The target is a plasmid stabilization system protein from Hyphomicrobiales.

Target sequence: MKYTVLFSDDAEEDVAELLEYLVPAAGEKVAKRYVDRLIDYCYSFETFPERGVFSNKRPGLRLVGYRRKATIAFQVKGDVVVIARIFHRGRNIDFGDASSDLD

Starting nanobody, numbered sequentially along the chain: EVQLVESGGGLVQPGGSLRLSCAASGFVLELYVMSWVRQAPGKGLEWIGRISYVAGTKYNPSLESLVTISRDNSKNTLYLQMNSLRAEDTATYYCARGSVKSKGPNLGDLEYWGQGTTVTVSS

The two are predicted to dock like this:
């Protein structure tokens, strides 16, 4: 069974904030390579999306880590996976509480 | 050096279709929010739509049924497909680069602009 993966407006903005940090820090090519891999991982939820742990903060919201650098918040709704947020650990961003700050 | 060069404009009959191109150089196009904007003769700038890094598109609601924005990352090129063209679609069409965080119709966020390509819809 194959799910449709969609990014919420909030998740799209989270990706944009990550790029705003990464491009000046690492250059466009490195930033693109890194973010492409993260986005590809999100699209891998088209199969077996019932992974990670449920968040305490919202019913049905799941959290999964990506390479100890990011936490992806998502929901499975029928045959759709909605990427709700992407919380990324950068040099100037503390992801020490990866289970918090979800709306 | 950041450069944007639009092409594909010209004369087209009402009801026709046209695809505009925007060749980007000096930056990786797909990383940035890219917009199309037009200006009809004697009128102000009108935002058409934009495409983001995750290929999310948003359009001016008045134009949404007539236009499609796409890109070819391997050619570093942005496209605007226009269908069912009308005389009021006569304008100079610009592509423009916002920041990675630019949001929708705010033209003040657009930092780099092409020279524009002119589309004339006439019998």
């Amino acid at each position: 069974m194959k799910y449709t993966v969609l990014f919420s407006d909030d998740a799209e903005e989270d990706v944009a904030e990550l790029l705003e940090y990464l491009v000046p820090a690492a250059g466009e090519k490195v930033a693109k390579r890194y973010v492409d891999r993260l986005i590809d991982y999100c699209y891998s939820f088209e199969t077996f999306p019932e992974r990670g742990v449920f968040s305490n903060k919202r019913p049905g919201l799941r959290l999964v880590g990506y390479r100890r650098k990011a936490t992806i918040a998502f929901q499975v709704k029928g045959d759709v996976v909605v990427i709700a947020r992407i919380f990324h650990r950068g040099r100037n961003i503390d992801f020490g509480d990866a289970s918090s700050d979800l709306d | 050096e950041v450069q944007l060069v639009e092409s594909g404009g010209g004369l087209v009959q009402p009801g026709g279709s046209l695809r505009l191109s925007c060749a980007a150089s000096g930056f990786v196009l797909e990383l940035y929010v890219m917009s199309w904007v037009r200006q009809a003769p004697g009128k102000g700038l009108e935002w058409i739509g934009r495409i983001s890094y995750v290929a999310g598109t948003k359009y001016n609601p008045s134009l949404e049924s007539l236009v499609t924005i796409s890109r070819d990352n391997s050619k570093n090129t942005l496209y605007l497909q226009m269908n069912s063209l009308r005389a009021e679609d006569t304008a100079t069409y610009y592509c423009a680069r916002g920041s990675v965080k630019s949001k929708g119709p705010n033209l003040g966020d657009l930092e780099y602009w092409g020279q524009g390509t002119t589309v004339t819809v006439s019998s």

All structures and binding effects here are predicted by computation, and none has been measured.

## Design 1: V54F

How does predicted binding shift, if at all, when the starting nanobody receives V54F?

Result: It shifts upward. In the binder's CDR2 loop, Val54 packs against target Glu12 and Val15. Phe54 keeps both and also reaches Phe7 and Ile39, so the larger ring probably covers this mostly hydrophobic patch more fully. The gain comes although binder Arg50 and Ser52 lose their polar contacts with target Glu12. This design becomes the template, the best so far, on which further substitutions are made.

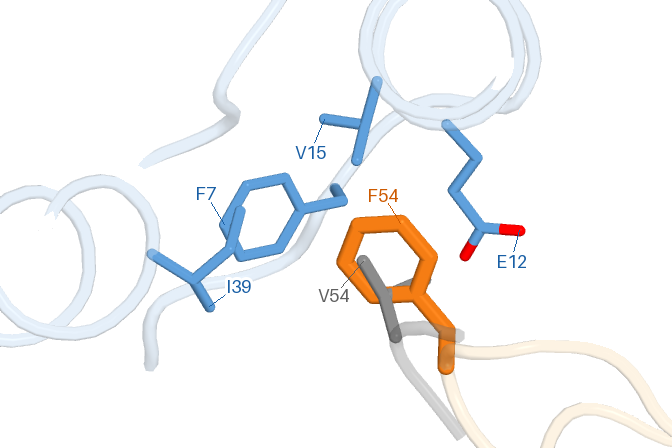
V54F, with the old side chain in gray, the new one in orange, and target Phe7, Glu12, Val15 and Ile39 in blue. Here and below, any dashes link polar atoms that lie close in one sampled model; some don't hold up in repeat predictions, and the text doesn't count them.

## Design 2: E30Q, Y32E, V100I

Should the design with E30Q, Y32E and V100I bind worse than the template?

Result: Yes, it is predicted to bind far worse. In the template, binder Glu30 forms a salt bridge with target Lys32, Tyr32 hydrogen-bonds to target Glu28, and Val100 rests on target Leu19 and Glu20. The new complex cannot be modelled reliably. Losing the salt bridge and placing an acid beside Glu28 could both hurt, but no single substitution can be blamed. The template stays.

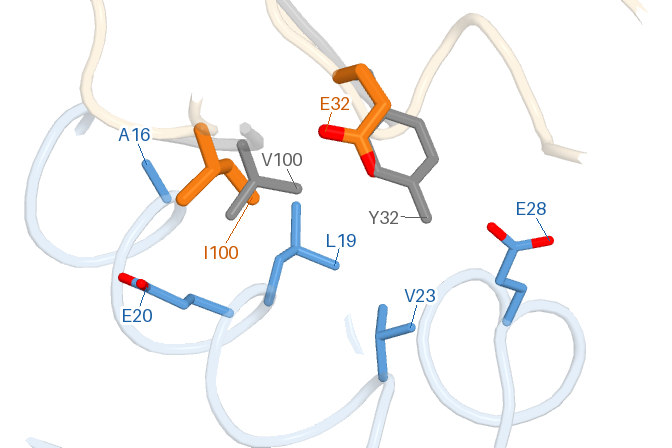
V100I and Y32E, with target Leu19, Glu20 and Glu28.

## Design 3: V28I, V100N, K101T

Would V28I, V100N and K101T together be preferred over the template?

Result: Yes, predicted binding is better. In CDR1, Ile28 keeps valine's packing and backbone hydrogen bond with target Glu28 and adds contact with Lys32. In CDR3, Asn100 lies against target Leu19 and Glu20 as valine did, while Thr101 trades lysine's salt bridges to target Glu13 and Glu20 for a hydrogen bond to Glu20. Their contributions cannot be separated, and all three are carried forward.

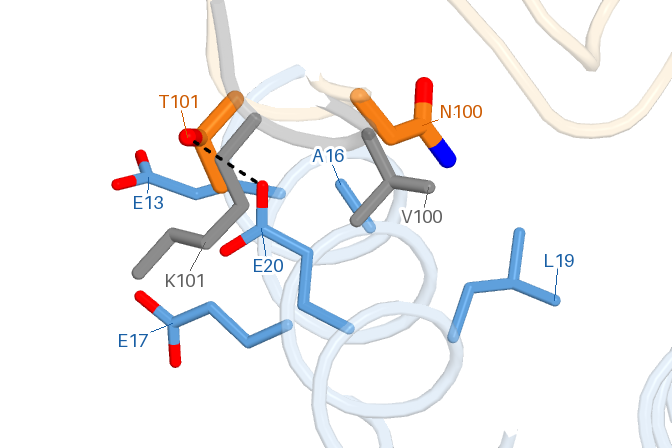
V100N and K101T, with target Glu13, Ala16, Glu17, Leu19 and Glu20.

## Design 4: S52N

Does S52N move predicted binding, and in which direction?

Result: It moves upward. Binder Ser52 has no consistent target contact in the template, whereas Asn52 hydrogen-bonds to target Glu12. The longer amide side chain plausibly reaches the carboxylate more easily. Although binder Tyr53 and Thr101 each lose some packing, S52N joins the template.

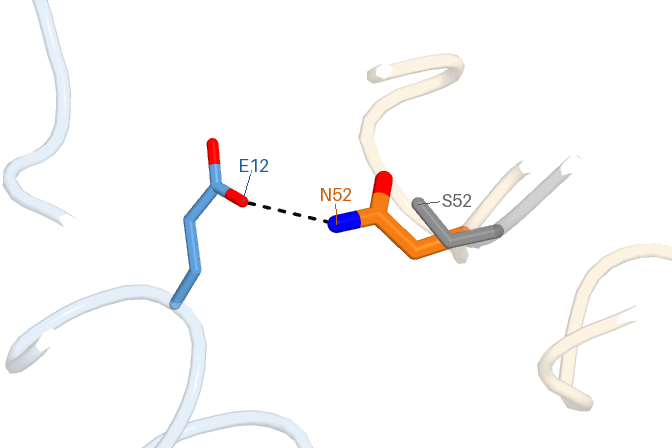
S52N beside target Glu12.

## Design 5: F27P, L31F, Y32P

Is the combination of F27P, L31F and Y32P expected to weaken binding?

Result: Yes, predicted binding falls sharply. In the template's CDR1, Phe27 only grazes target Glu28, Leu31 packs against target Glu28 and Lys32, and Tyr32 hydrogen-bonds to Glu28. No dependable binding arrangement emerges after the change. Two prolines may distort the loop, and phenylalanine may crowd the leucine site, but these effects are not tested separately. None is kept.

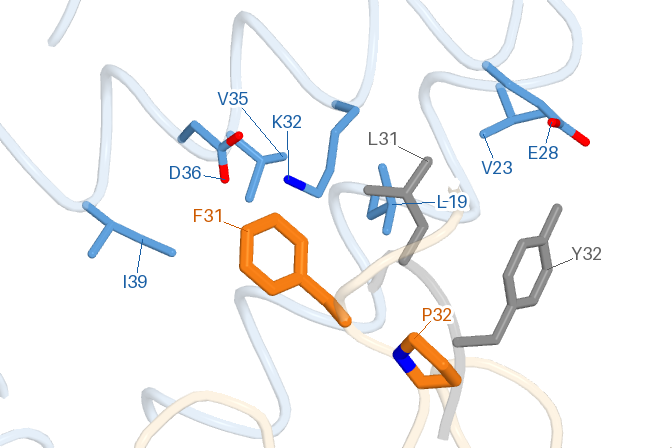
L31F and Y32P, with target residues including Leu19, Val23, Glu28 and Lys32.

## Design 6: T101Y

Would T101Y be favored over the template for engaging the target?

Result: No, the two are predicted to bind about equally. Binder Thr101 touches target Glu17, while Tyr101 finds no lasting partner, and neighboring Asn100 loses contact with target Leu19. The aromatic ring appears to add nothing at this CDR3 position, and the template keeps threonine.

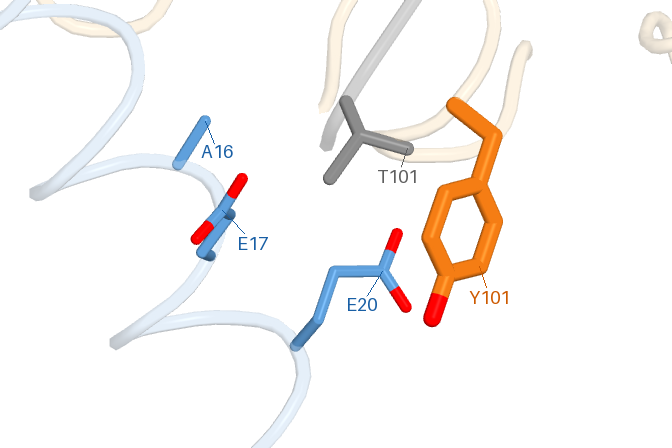
T101Y, with target Ala16, Glu17 and Glu20.

## Design 7: L31W

What happens to predicted binding with L31W?

Result: It drops steeply. Binder Leu31 fits against target Glu28 and Lys32, charged residues whose carbon stems offer a packing surface. With Trp31, the nanobody cannot be placed on the target with confidence. The likely explanation is that the bulky indole ring lacks room, which also fits the outcome of the design containing L31F. Leucine stays.

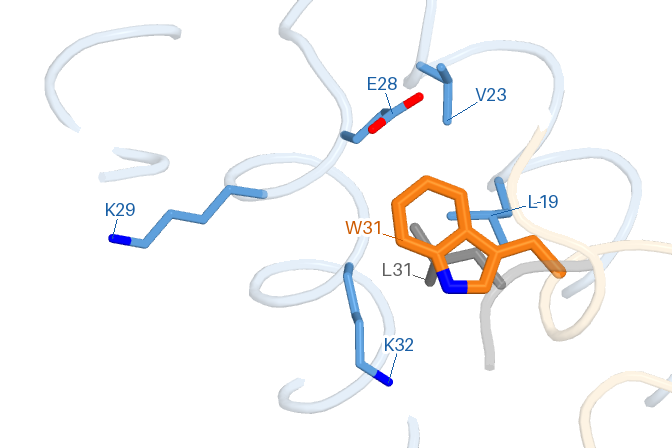
L31W, with target Leu19, Val23, Glu28, Lys29 and Lys32.

## Design 8: T101S

Should the T101S design bind worse than the template?

Result: No, it is predicted to bind better. Binder Ser101 gives up threonine's contact with target Glu17 without a stable replacement, and binder Asn100 loses its packing on target Leu19. The contacts do not explain the gain, since T101Y has the same losses. Ser101 enters the template.

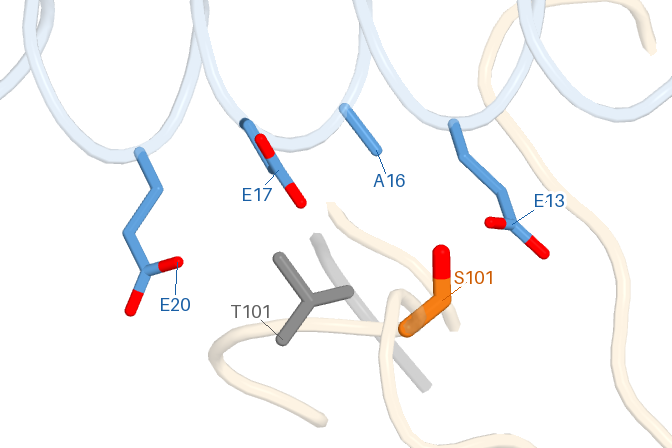
T101S, with target Glu13, Ala16, Glu17 and Glu20.

## Design 9: N52Y

Would N52Y be a better choice than the template?

Result: No, the template is predicted to bind far better. Binder Tyr52 leans on target Glu13 and lacks asparagine's hydrogen bond to Glu12. Elsewhere, binder Ile28 loses contact with target Lys32, as does Tyr53 with target Ile39, although Asn100 gains a backbone hydrogen bond to target Glu20. Changes across all three loops suggest that the large ring disturbs how the nanobody sits. Asn52 is retained.

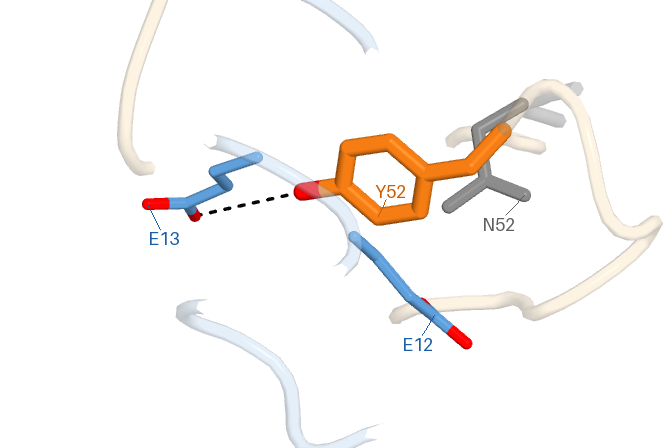
N52Y beside target Glu12 and Glu13.

## Design 10: F54I

How, if at all, does F54I shift predicted binding?

Result: It shifts downward. Binder Ile54 still meets target Phe7, Glu12 and Ile39, but misses Val15, which phenylalanine also touches. A branched aliphatic side chain probably covers this patch less well than a broad ring, although both are hydrophobic. The template is unchanged.

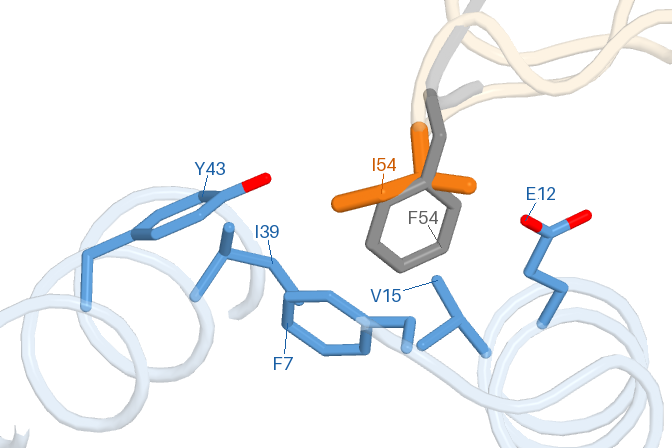
F54I, with target Phe7, Glu12, Val15, Ile39 and Tyr43.

## Design 11: Y53M

Is Y53M expected to bind less well than the template?

Result: Yes, computed binding is weaker. Tyr53 in the binder's CDR2 packs against target Leu19, Val35 and Ile39 and hydrogen-bonds to Asp36. Methionine keeps only Leu19 and Val35, and a new contact between binder Leu31 and target Leu19 does not make up the difference. The site seems to suit tyrosine's pairing of a nonpolar ring with a polar tip, and Tyr53 stays.

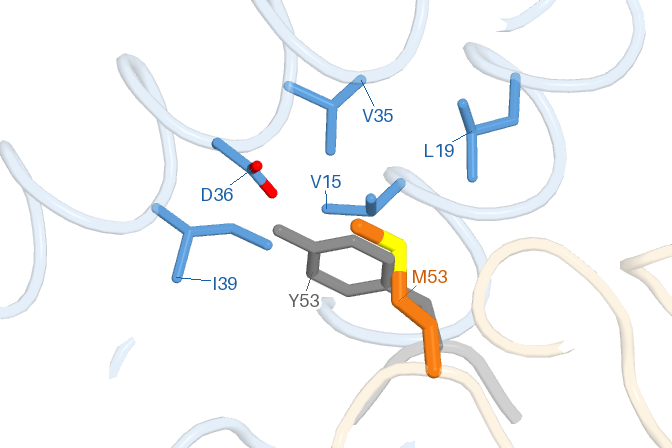
Y53M, with target Val15, Leu19, Val35, Asp36 and Ile39.

## Design 12: F54V, S99K

Would F54V with S99K be preferred over the template?

Result: No, the template has better predicted binding. Binder Val54 keeps target Glu12 and Ile39 but loses Phe7 and Val15. In CDR3, Ser99 only brushes target Glu20, and Lys99 makes no persistent contact. Since design 1 favors phenylalanine over valine, F54V is the likelier cause, though S99K is not tested alone. This pair is set aside.

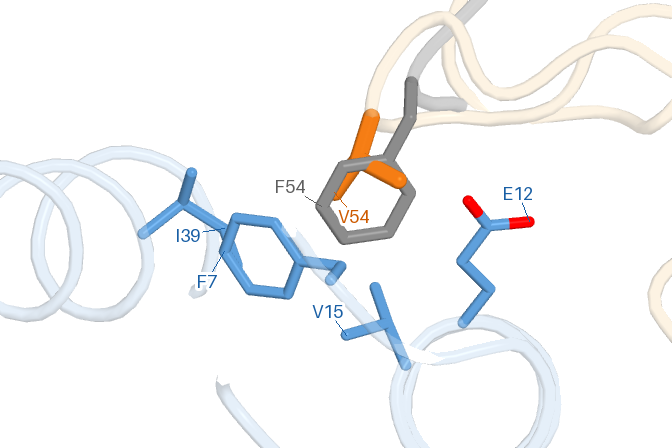
F54V, with target Phe7, Glu12, Val15 and Ile39.

## Design 13: F27R, N52V, F54Y

How does predicted binding respond to F27R, N52V and F54Y together?

Result: It falls a long way. In the template, binder Phe27 hardly meets the target, Asn52 hydrogen-bonds to target Glu12, and Phe54 covers the hydrophobic patch. The new design yields no trustworthy complex. Valine's side chain cannot form that hydrogen bond, and tyrosine may bring a hydroxyl into nonpolar surroundings, but the cause remains unresolved. All three are dropped.

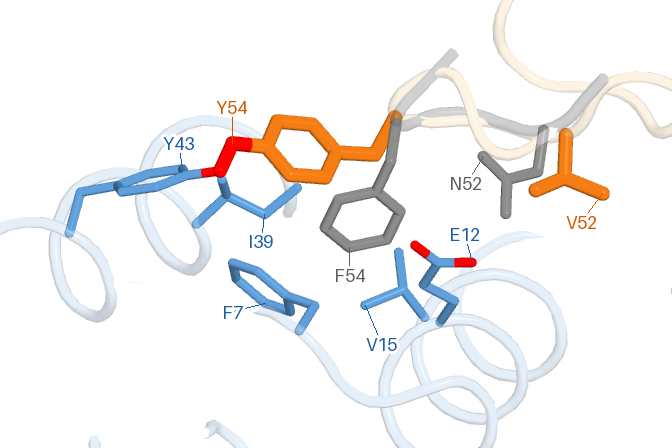
F54Y and N52V, with target Phe7, Glu12, Val15, Ile39 and Tyr43.

## Design 14: S99G

Should S99G bind worse than the template?

Result: No, it is predicted to bind about the same. Serine and glycine at binder position 99 both make only glancing contact with target Glu20, so the serine side chain apparently contributes little. The template remains as it is.

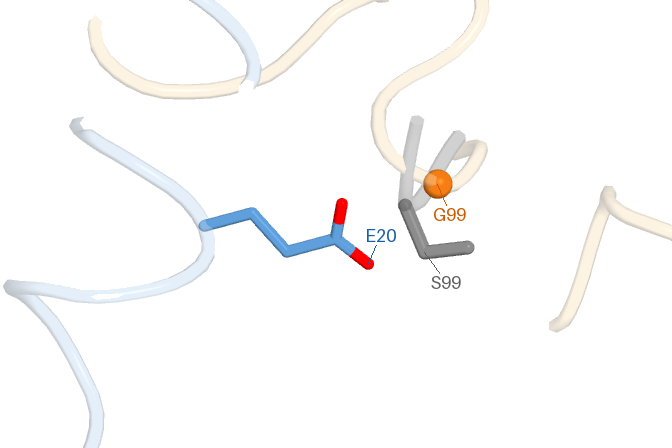
S99G beside target Glu20.

## Design 15: S99K, S102R

Would S99K with S102R be favored over the template?

Result: Yes, modelled binding is stronger. In CDR3, Ser102 scarcely reaches target Glu13. Arg102 packs against it, forms salt bridges with target Asp10, Asp14 and Glu17, and hydrogen-bonds to the Asp10 backbone. This acidic cluster plausibly outweighs repulsion from nearby target Arg85. Binder Arg50 and Asn100 also gain polar contacts with Glu13, while Lys99, like serine, only skims target Glu20. The contacts point to arginine, but its effect is not isolated. Both substitutions are carried forward.

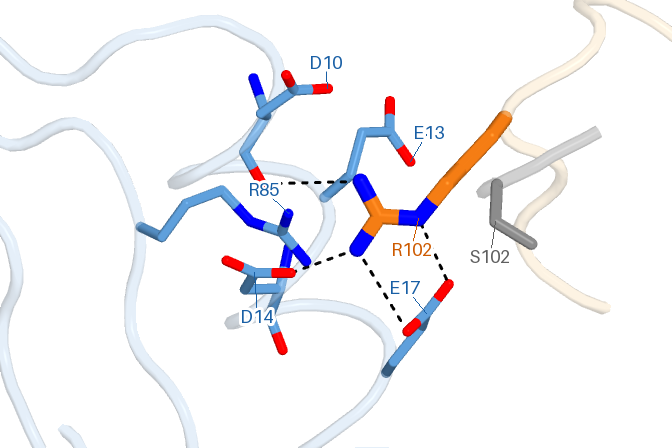
S102R, with target Asp10, Glu13, Asp14, Glu17 and Arg85.

## Design 16: F54I

With Lys99 and Arg102 in the template, how does F54I shift predicted binding?

Result: It shifts downward again. This time binder Ile54 touches the same target residues as phenylalanine: Phe7, Glu12, Val15 and Ile39. The contact partners alone therefore do not explain the loss, though the ring may pack against them more fully. Phe54 stays.

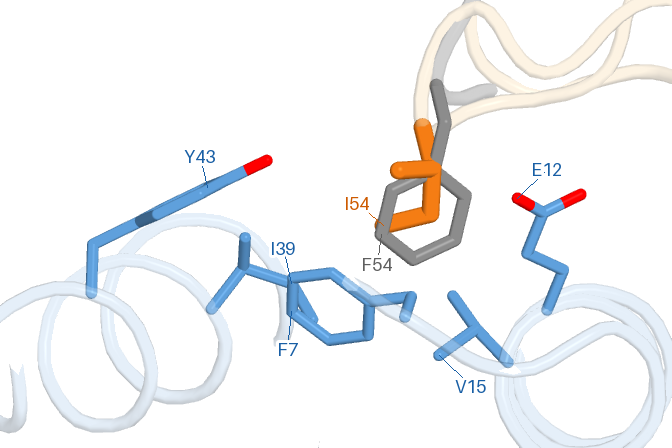
F54I, with target Phe7, Glu12, Val15, Ile39 and Tyr43.

## The final design

Design 15 is the best overall and is predicted to bind far better than the starting nanobody. It carries V28I, S52N, V54F, S99K, V100N, K101S and S102R.

Final sequence: EVQLVESGGGLVQPGGSLRLSCAASGFILELYVMSWVRQAPGKGLEWIGRINYFAGTKYNPSLESLVTISRDNSKNTLYLQMNSLRAEDTATYYCARGKNSRKGPNLGDLEYWGQGTTVTVSS

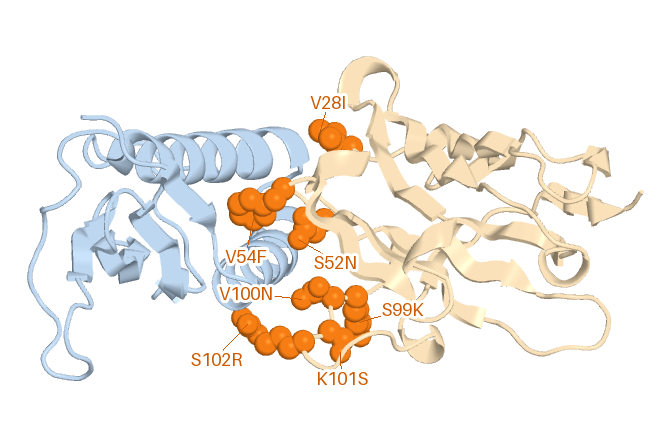
The final complex, with the target in pale blue, the binder in pale orange, and side chains that differ from the start as orange spheres.

## What this target wants from a binder

In CDR2, the predictions favor two aromatic residues: Phe54 over target Phe7, Val15 and Ile39, and Tyr53 on the adjoining hydrophobic surface with a hydrogen bond to target Asp36. Beside them, compact, polar Asn52 reaches target Glu12, while Arg50 and Lys58 pair with target Glu13 and Asp9.

In CDR1, the favored design gathers Ile28, Leu31 and Tyr32 around target Glu28 and Lys32, with binder Glu30 balancing that lysine's charge. In CDR3, it places a long, positive Arg102 against target Asp10, Asp14 and Glu17, alongside a hydrogen-bonding Asn100 and a small Ser101. Binder position 99 appears tolerant.

The predictions argue against valine or isoleucine at binder position 54, methionine at 53, and large rings at 31 or 52. Designs that replace binder Tyr32 with an acid or put prolines in CDR1 also have much weaker predicted binding, though that warning rests on combined substitutions.